# Refining a minibinder against an M1 aminopeptidase C-terminal domain

The binder covers a mostly helical surface near the start of the target chain, where leucines, valines and aromatic rings lie among charged side chains. The target is a peptidase M1 alanyl aminopeptidase C-terminal domain-containing protein from Gammaproteobacteria, possibly just one domain of it. All structures and binding effects here are computational predictions, with no experimental measurements behind them.

Target sequence: MASSLLLGAVPSRGFHERWSNEPLVIDKWVGVQATSPREDTLDRVIALMGKADFSLRNPNRIRSLIGAFCGANQVCFHAADGRGYRFLADRVLDLDPLNPQIAARLLRSMVRWRRFDSERQRLMRAELSRILDNEVLSADVFEVASKSLED

Starting 90-residue binder: PSFEEYVSYAVEFVKKLFEKNPNLSEEERLELFLLGLTGAFVYVLENGGKLNFDPSEFSKIKTIEEFREVMLKNFPDQKDEIDEIVKFLQ

Backbone model:
Amino acid sequence: MASSLLLGAVPSRGFHERWSNEPLVIDKWVGVQATSPREDTLDRVIALMGKADFSLRNPNRIRSLIGAFCGANQVCFHAADGRGYRFLADRVLDLDPLNPQIAARLLRSMVRWRRFDSERQRLMRAELSRILDNEVLSADVFEVASKSLED
Amino acid sequence: PSFEEYVSYAVEFVKKLFEKNPNLSEEERLELFLLGLTGAFVYVLENGGKLNFDPSEFSKIKTIEEFREVMLKNFPDQKDEIDEIVKFLQ
């Protein structure tokens, strides 16, 4: 049984300001929030991406925030509305021109879509197809997305 | 996972931070330790494990005294270890 209150209970008021000069602390802090089973966790992840010290060029922050949500938050990433899958696909497309290896690594959170119920299979397959519809993709992202859809 | 594993994870998280920041207040040291401890709880829950306690009680801890009370409530057989953690944070 997972308590949804634990992860939302990590102190958030003033925490970022107090520890802004310690990247390892901020990395851990965003990671704990990203793995919260709270219903509003994805909204919190998006808000943390809006902070001034977030950058798509910072691999540690990408892993601790986006990677943790997509790879470790099974409850929220696989929410029935498909928002987690859309979020992942959008971040893969954002990252692909900047760091294709990281983009491809993130995309691996969606490659085992066949193991899920038919609804989630449809949602994940749709996002993989949307990624492949882009005219410009790195070899790294193309390989992961195309192989995940192969029979 | 055991009490010792949660504590070990939290200690490893804060060890270098305390060395790098020797002038932290007691409250700041506690805040960092709680972050490490909560991270260990999250890891267990995300890997399909269960906690034998209500982790939400840790969210309201602001003082060493509150920390001691919550830890003793949830790990009543670990008094000596909890006292050592308190000394470590002070």

Each step edits the parent sequence, meaning the best design so far, and is compared with it. Target residues are labelled as such; all others belong to the binder.

## Step 1: Leu35Phe, Glu46Phe and Ser59Val

In the binder's second helix, Leu35 rests against target Phe15, Lys28 and Trp29, and Glu46 against target Thr35. Ser59, in the third helix, has no steady partner. Together, the edits are expected to enhance affinity, and all three enter the parent sequence.

The binder shifts. Phe35 adds target Pro11 to its partners, Phe46 spans target Leu6, Thr35, Ser36 and Pro37, and Val59 meets target Gly8. Broader nonpolar contact probably helps, though this step cannot apportion the credit.

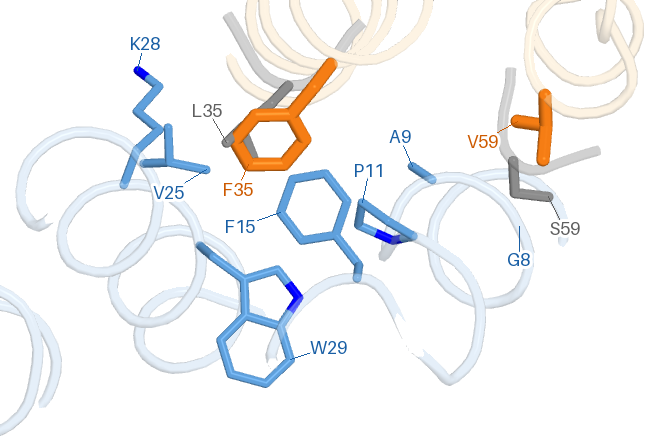
Leu35Phe and Ser59Val near target Gly8, Pro11, Phe15, Lys28 and Trp29, with old side chains gray, new ones orange and target residues blue. Throughout, dashed lines are the polar contacts of just the one model drawn; a bond that most other predictions lack is treated as absent in the text.

## Step 2: Lys20Asp, Glu31Phe and Pro55Met

Lys20 forms a salt bridge with target Glu22, and Pro55 touches target Leu5. Glu31 lies against target Phe15, pairs with target Arg18 and hydrogen-bonds to target Trp19. The combination is predicted to destabilize the complex severely and is dropped.

No reliable binding arrangement emerges. Losing both salt bridges and placing an acid near target Glu22 are plausible causes.

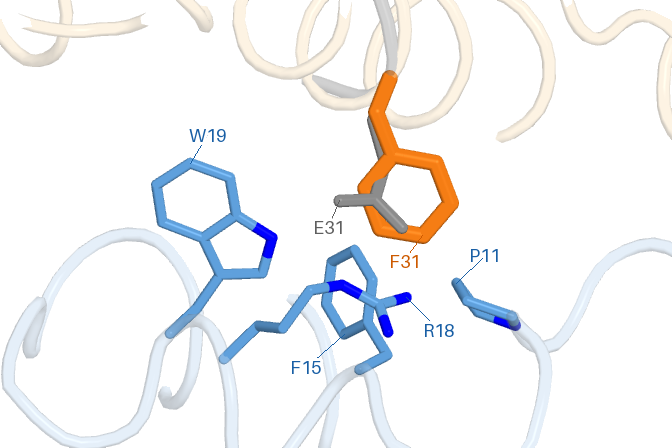
Glu31Phe, overlaid on the earlier design's pose, with target Phe15, Arg18 and Trp19.

## Step 3: Glu28Met

Glu28, in the second helix, leans on target Trp19. Methionine here is expected to reduce affinity, so the parent sequence stands.

Met28 still touches that ring. Farther away, Phe35 gains target Val32, but Phe46 loses target Thr35, Ser36 and Pro37. These distant losses may matter; the local contact offers no explanation.

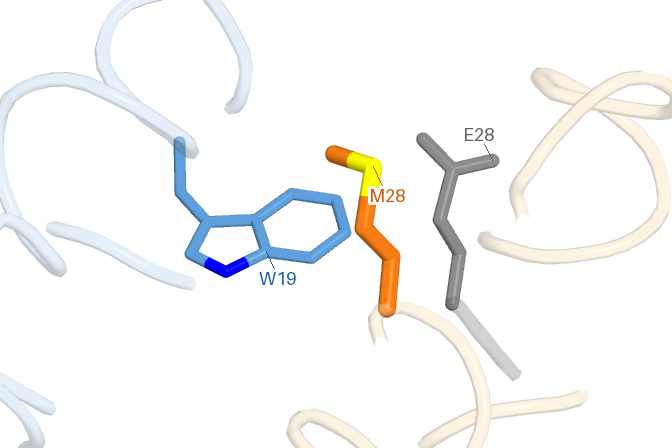
Glu28Met beside target Trp19.

## Step 4: Glu28Leu, Glu31Asp and Ser56Asp

These edits replace both glutamates that contact target Trp19, along with Ser56, which only grazes target Ser4. A large reduction in affinity is expected, and none is kept.

The model cannot place this binder with confidence. Shortening residue 31 may put target Arg18 and Trp19 out of reach, but the other edits could contribute.

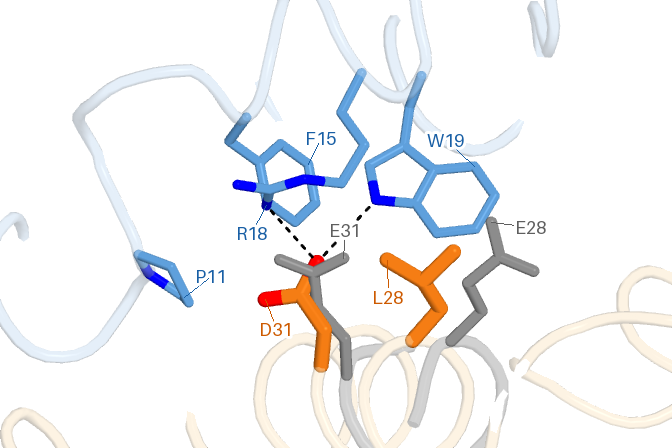
Glu31Asp and Glu28Leu with target Phe15, Arg18 and Trp19.

## Step 5: Lys20Arg, Asn21Leu and Leu32Phe

Lys20 and the loop residue Asn21 both make polar bonds to target Glu22, while Leu32 nestles against target Trp19 and Val25. This set is predicted to destabilize the complex greatly and is discarded.

Without a dependable structure, the cause is uncertain. Arginine preserves the charge, but leucine's side chain cannot hydrogen-bond, and phenylalanine may crowd position 32.

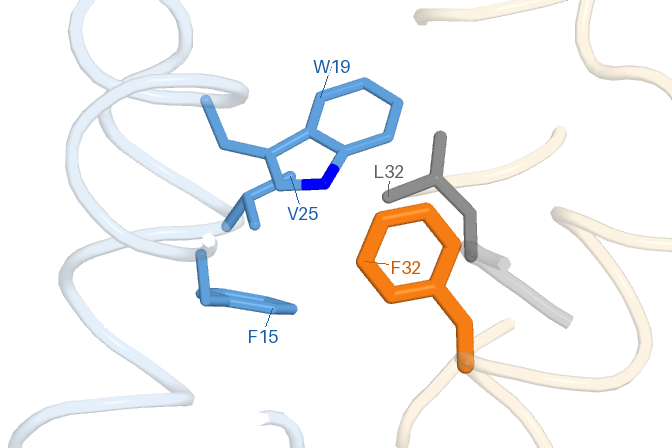
Leu32Phe with target Phe15, Trp19 and Val25.

## Step 6: Gly39Val

Gly39, in the second helix, has no side chain and no lasting target contact. Valine is predicted to stabilize the complex and joins the parent sequence.

Val39 meets target Lys28 and Val32, and Tyr43 also reaches that valine, although Tyr9 stops packing against the lysine. A compact nonpolar group seems to fill a gap, using the hydrocarbon stem of lysine as a surface.

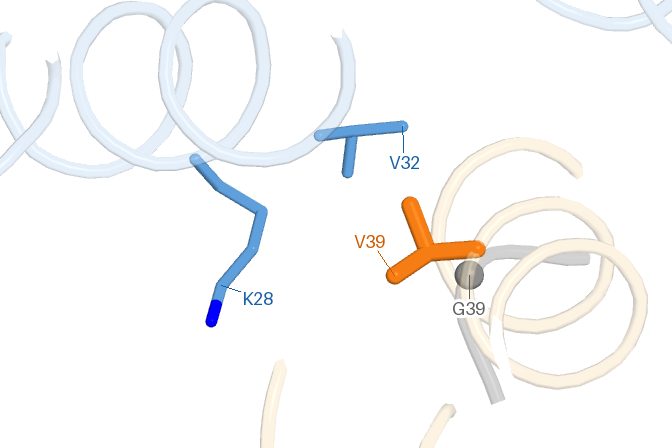
Gly39Val with target Lys28 and Val32.

## Step 7: Phe35Ile

Phe35 sits among target Pro11, Phe15, Lys28 and Trp29. With isoleucine, affinity is expected to fall sharply, so phenylalanine stays.

Ile35 retains only target Phe15 and Lys28. The binder moves, and target Arg18 switches its salt bridge from Glu31 to Glu28. Leucine and phenylalanine both reach target Trp29, suggesting that isoleucine's branch near the backbone gives it the wrong shape.

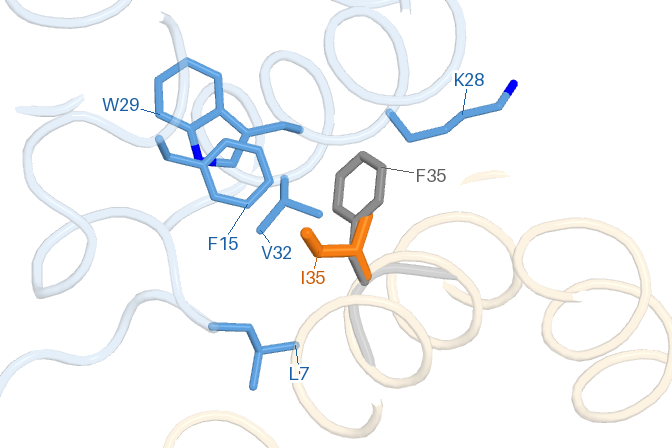
Phe35Ile, with the old binder overlaid on the new pose, near target Phe15, Lys28 and Trp29.

## Step 8: Val42Ala

Val42, farther along the second helix, contacts target Leu6. Trimming it to alanine is expected to enhance affinity, and the edit is carried forward.

Ala42 merely brushes target Leu6 and Val32. However, Phe46 picks up target Leu6, Pro55 target Leu5, and Val59 target Pro11. The smaller side chain apparently lets its neighbours settle against the target.

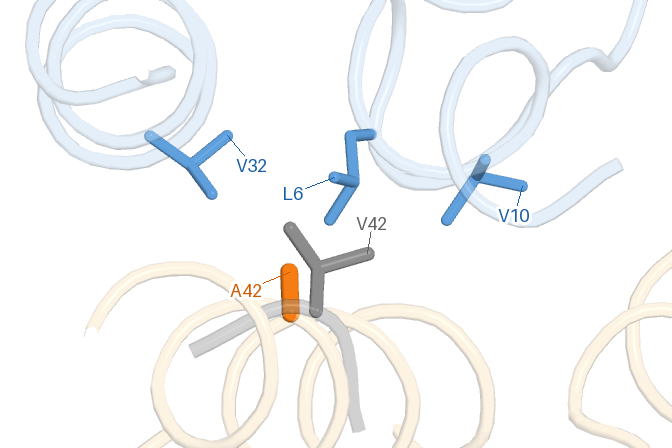
Val42Ala with target Leu6, Val10 and Val32.

## Step 9: Val39Leu

Val39 touches target Lys28 and Val32. Lengthening it to leucine is predicted to destabilize the complex, so valine remains.

Leu39 keeps only the lysine as the binder shifts. In the first helix, Tyr9 and Phe13 let go of target Lys28, and Leu17 of target Leu24. The gap that accommodates valine is probably too tight for leucine.

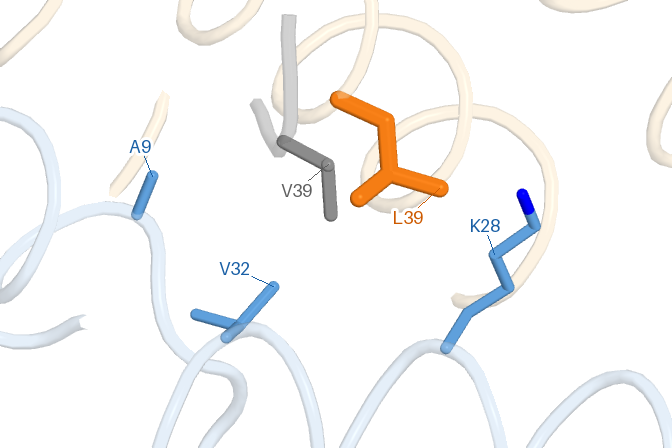
Val39Leu with target Ala9, Lys28 and Val32.

## Step 10: Leu17Ile

Leu17, in the first helix, lies against target Glu22, Leu24 and Val25. Isoleucine is expected to leave affinity essentially unchanged and is not adopted.

Ile17 keeps all three partners, so this site seems to accept either shape. Elsewhere, Pro55 trades target Leu5 for Leu6, and Val59 loses target Pro11.

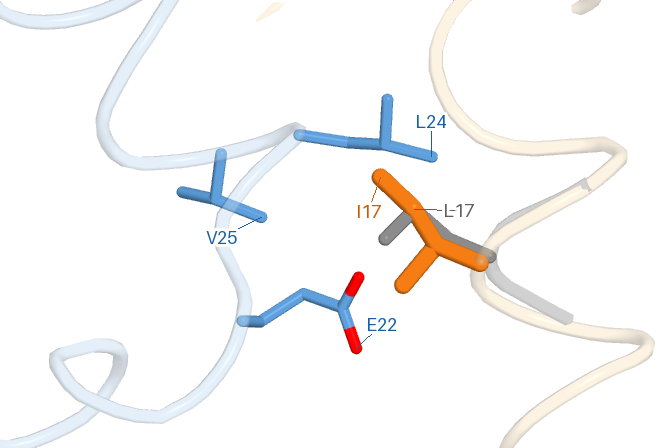
Leu17Ile with target Glu22, Leu24 and Val25.

## Step 11: Leu32Ala

Leu32 spans target Trp19 and Val25. Cutting it back to alanine is predicted to destabilize the complex markedly, and the parent sequence is retained.

Ala32 reaches only the tryptophan. Leu17 exchanges target Leu24 for Trp19, while Tyr43 and Val59 each lose a contact. The missing carbons likely leave a hollow that the neighbours fill poorly.

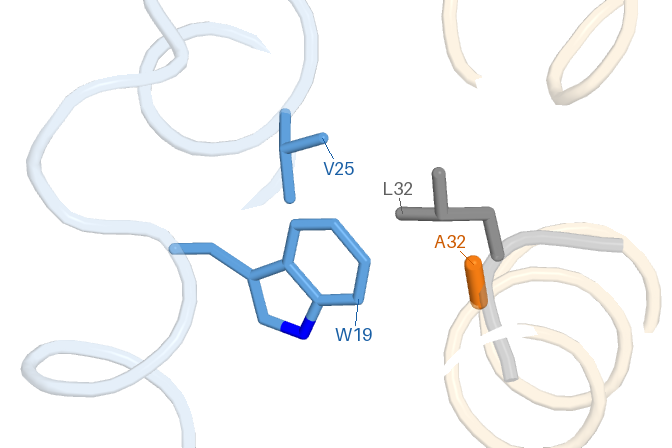
Leu32Ala with target Trp19 and Val25.

## Step 12: Glu31Asp

Glu31 engages target Phe15, Arg18 and Trp19. Aspartate, with the same charge but one carbon fewer, is expected to reduce affinity and is set aside.

Asp31 only skims target Phe15 and makes neither polar bond. Glu28 takes over the bridge to target Arg18, apparently without compensating fully. Charge alone seems insufficient without reach.

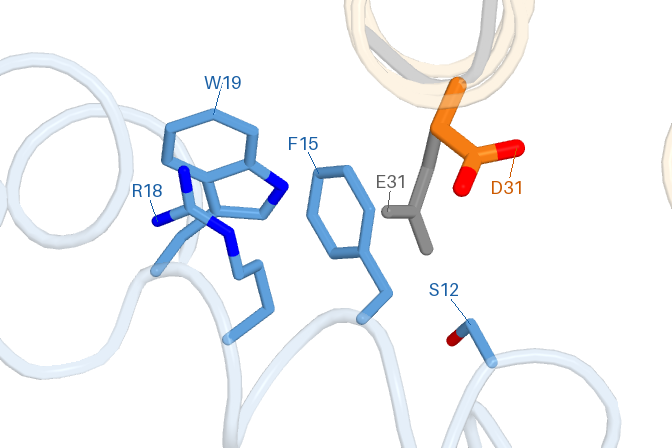
Glu31Asp with target Phe15, Arg18 and Trp19.

## Step 13: Glu31Ile

The same glutamate, bonded to target Arg18 and Trp19, now becomes nonpolar. The predicted result is a strongly destabilized complex, so Glu31 stays.

Ile31 contacts target Val10 and Phe15 but cannot form either bond, and Glu28 again pairs with target Arg18. Tyr9, Leu32 and Tyr43 also lose contacts. Nonpolar packing looks a poor substitute for a well-placed carboxylate.

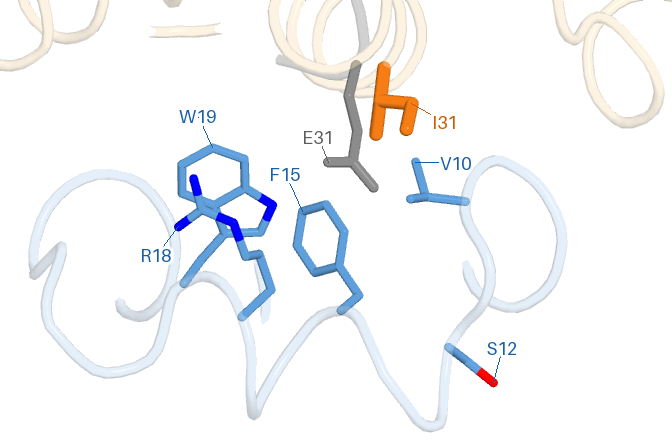
Glu31Ile with target Val10, Phe15, Arg18 and Trp19.

## Step 14: Ala42Ile

Ala42 makes only glancing contact with target Leu6 and Val32. Enlarging it to isoleucine is expected to reduce affinity, and alanine is kept.

Ile42 presses against target Leu6, Leu7 and Val32, and some neighbours find new partners. Yet the contacts that Phe46, Pro55 and Val59 gained in step 8 vanish. As with valine, bulk here seems to displace more useful packing.

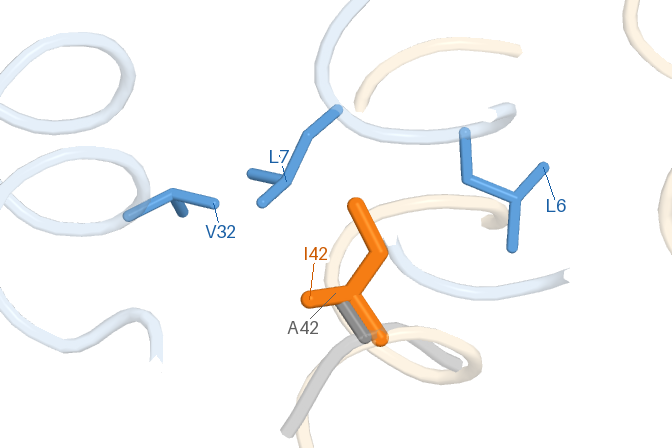
Ala42Ile with target Leu6, Leu7 and Val32.

## Step 15: Tyr43His

Tyr43, in the second helix, covers target Val32 and Thr35. Histidine is predicted to neither stabilize nor destabilize the complex appreciably, so the parent sequence continues unchanged.

His43 has no persistent target contact. Ala42 closes on target Leu6, while Leu17 and Lys20 stop packing against target Glu22. The tyrosine's contacts may therefore contribute little.

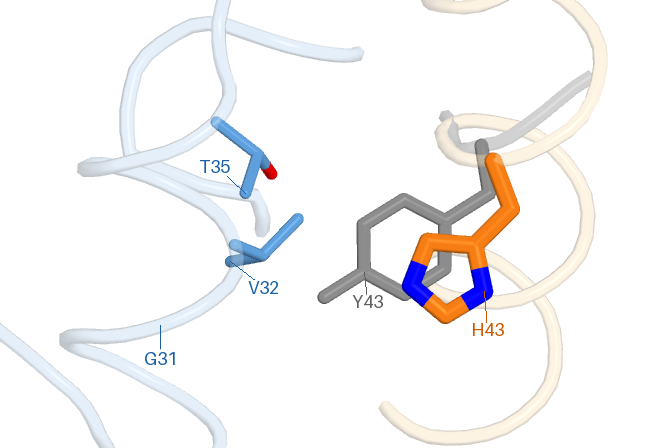
Tyr43His with target Gly31, Val32 and Thr35.

## Step 16: Leu17Phe, Glu28Arg and Leu32Phe

Leu17 touches target Glu22, Leu24 and Val25; Glu28 touches target Trp19; Leu32 touches target Trp19 and Val25. Affinity is expected to drop steeply with these edits, which are not kept.

The prediction yields no trustworthy arrangement. Two new rings may compete for space near target Val25, and arginine may repel target Arg18, but no single edit can be blamed.

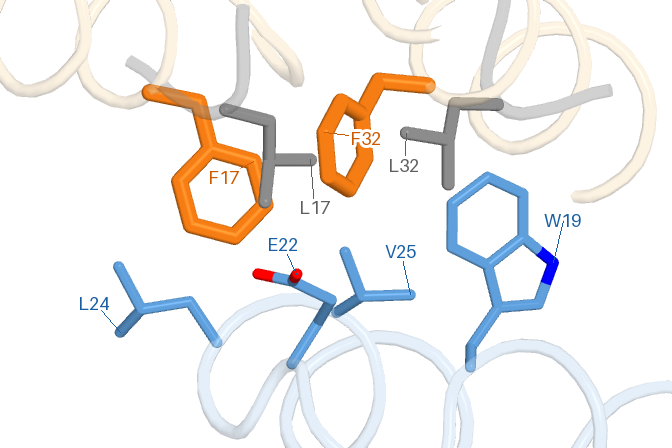
Leu17Phe and Leu32Phe with target Trp19, Glu22, Leu24 and Val25.

## The resulting design

The best design comes from step 8 and carries Leu35Phe, Gly39Val, Val42Ala, Glu46Phe and Ser59Val. Its interface is confidently modelled, and its predicted affinity is far above that of the starting binder.

Final sequence: PSFEEYVSYAVEFVKKLFEKNPNLSEEERLELFLFGLTVAFAYVLFNGGKLNFDPSEFVKIKTIEEFREVMLKNFPDQKDEIDEIVKFLQ

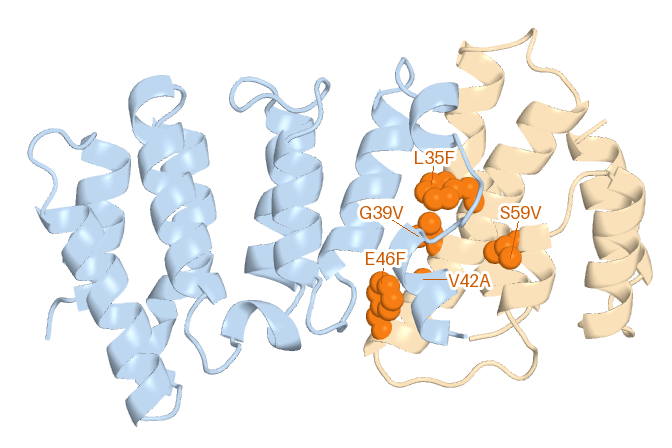
The whole final complex, with the target pale blue, the binder pale orange and side chains that differ from the start as orange spheres.

## What this target wants from a binder

The predictions favor a second helix with closely fitted side chains. Glu31 supplies the charge and reach for target Arg18 and Trp19, Leu32 spans target Trp19 and Val25, and Phe35 lies against target Phe15, Lys28 and Trp29. Position 39 suits a compact valine, and position 42 a small alanine. Phe46 and Val59 extend the nonpolar contact, though neither was tested alone.

Around this core, the modelled interface keeps Tyr9 and Phe13 on target Lys28, and Lys20 and Asn21 on target Glu22. Position 17 tolerates isoleucine, and position 43 histidine.

The predictions argue against shortening Glu31 or removing its charge, shrinking Leu32, and placing methionine at 28, isoleucine at 35, leucine at 39 or bulk at 42. Phenylalanine at 32 is also suspect, though it appears only alongside other edits.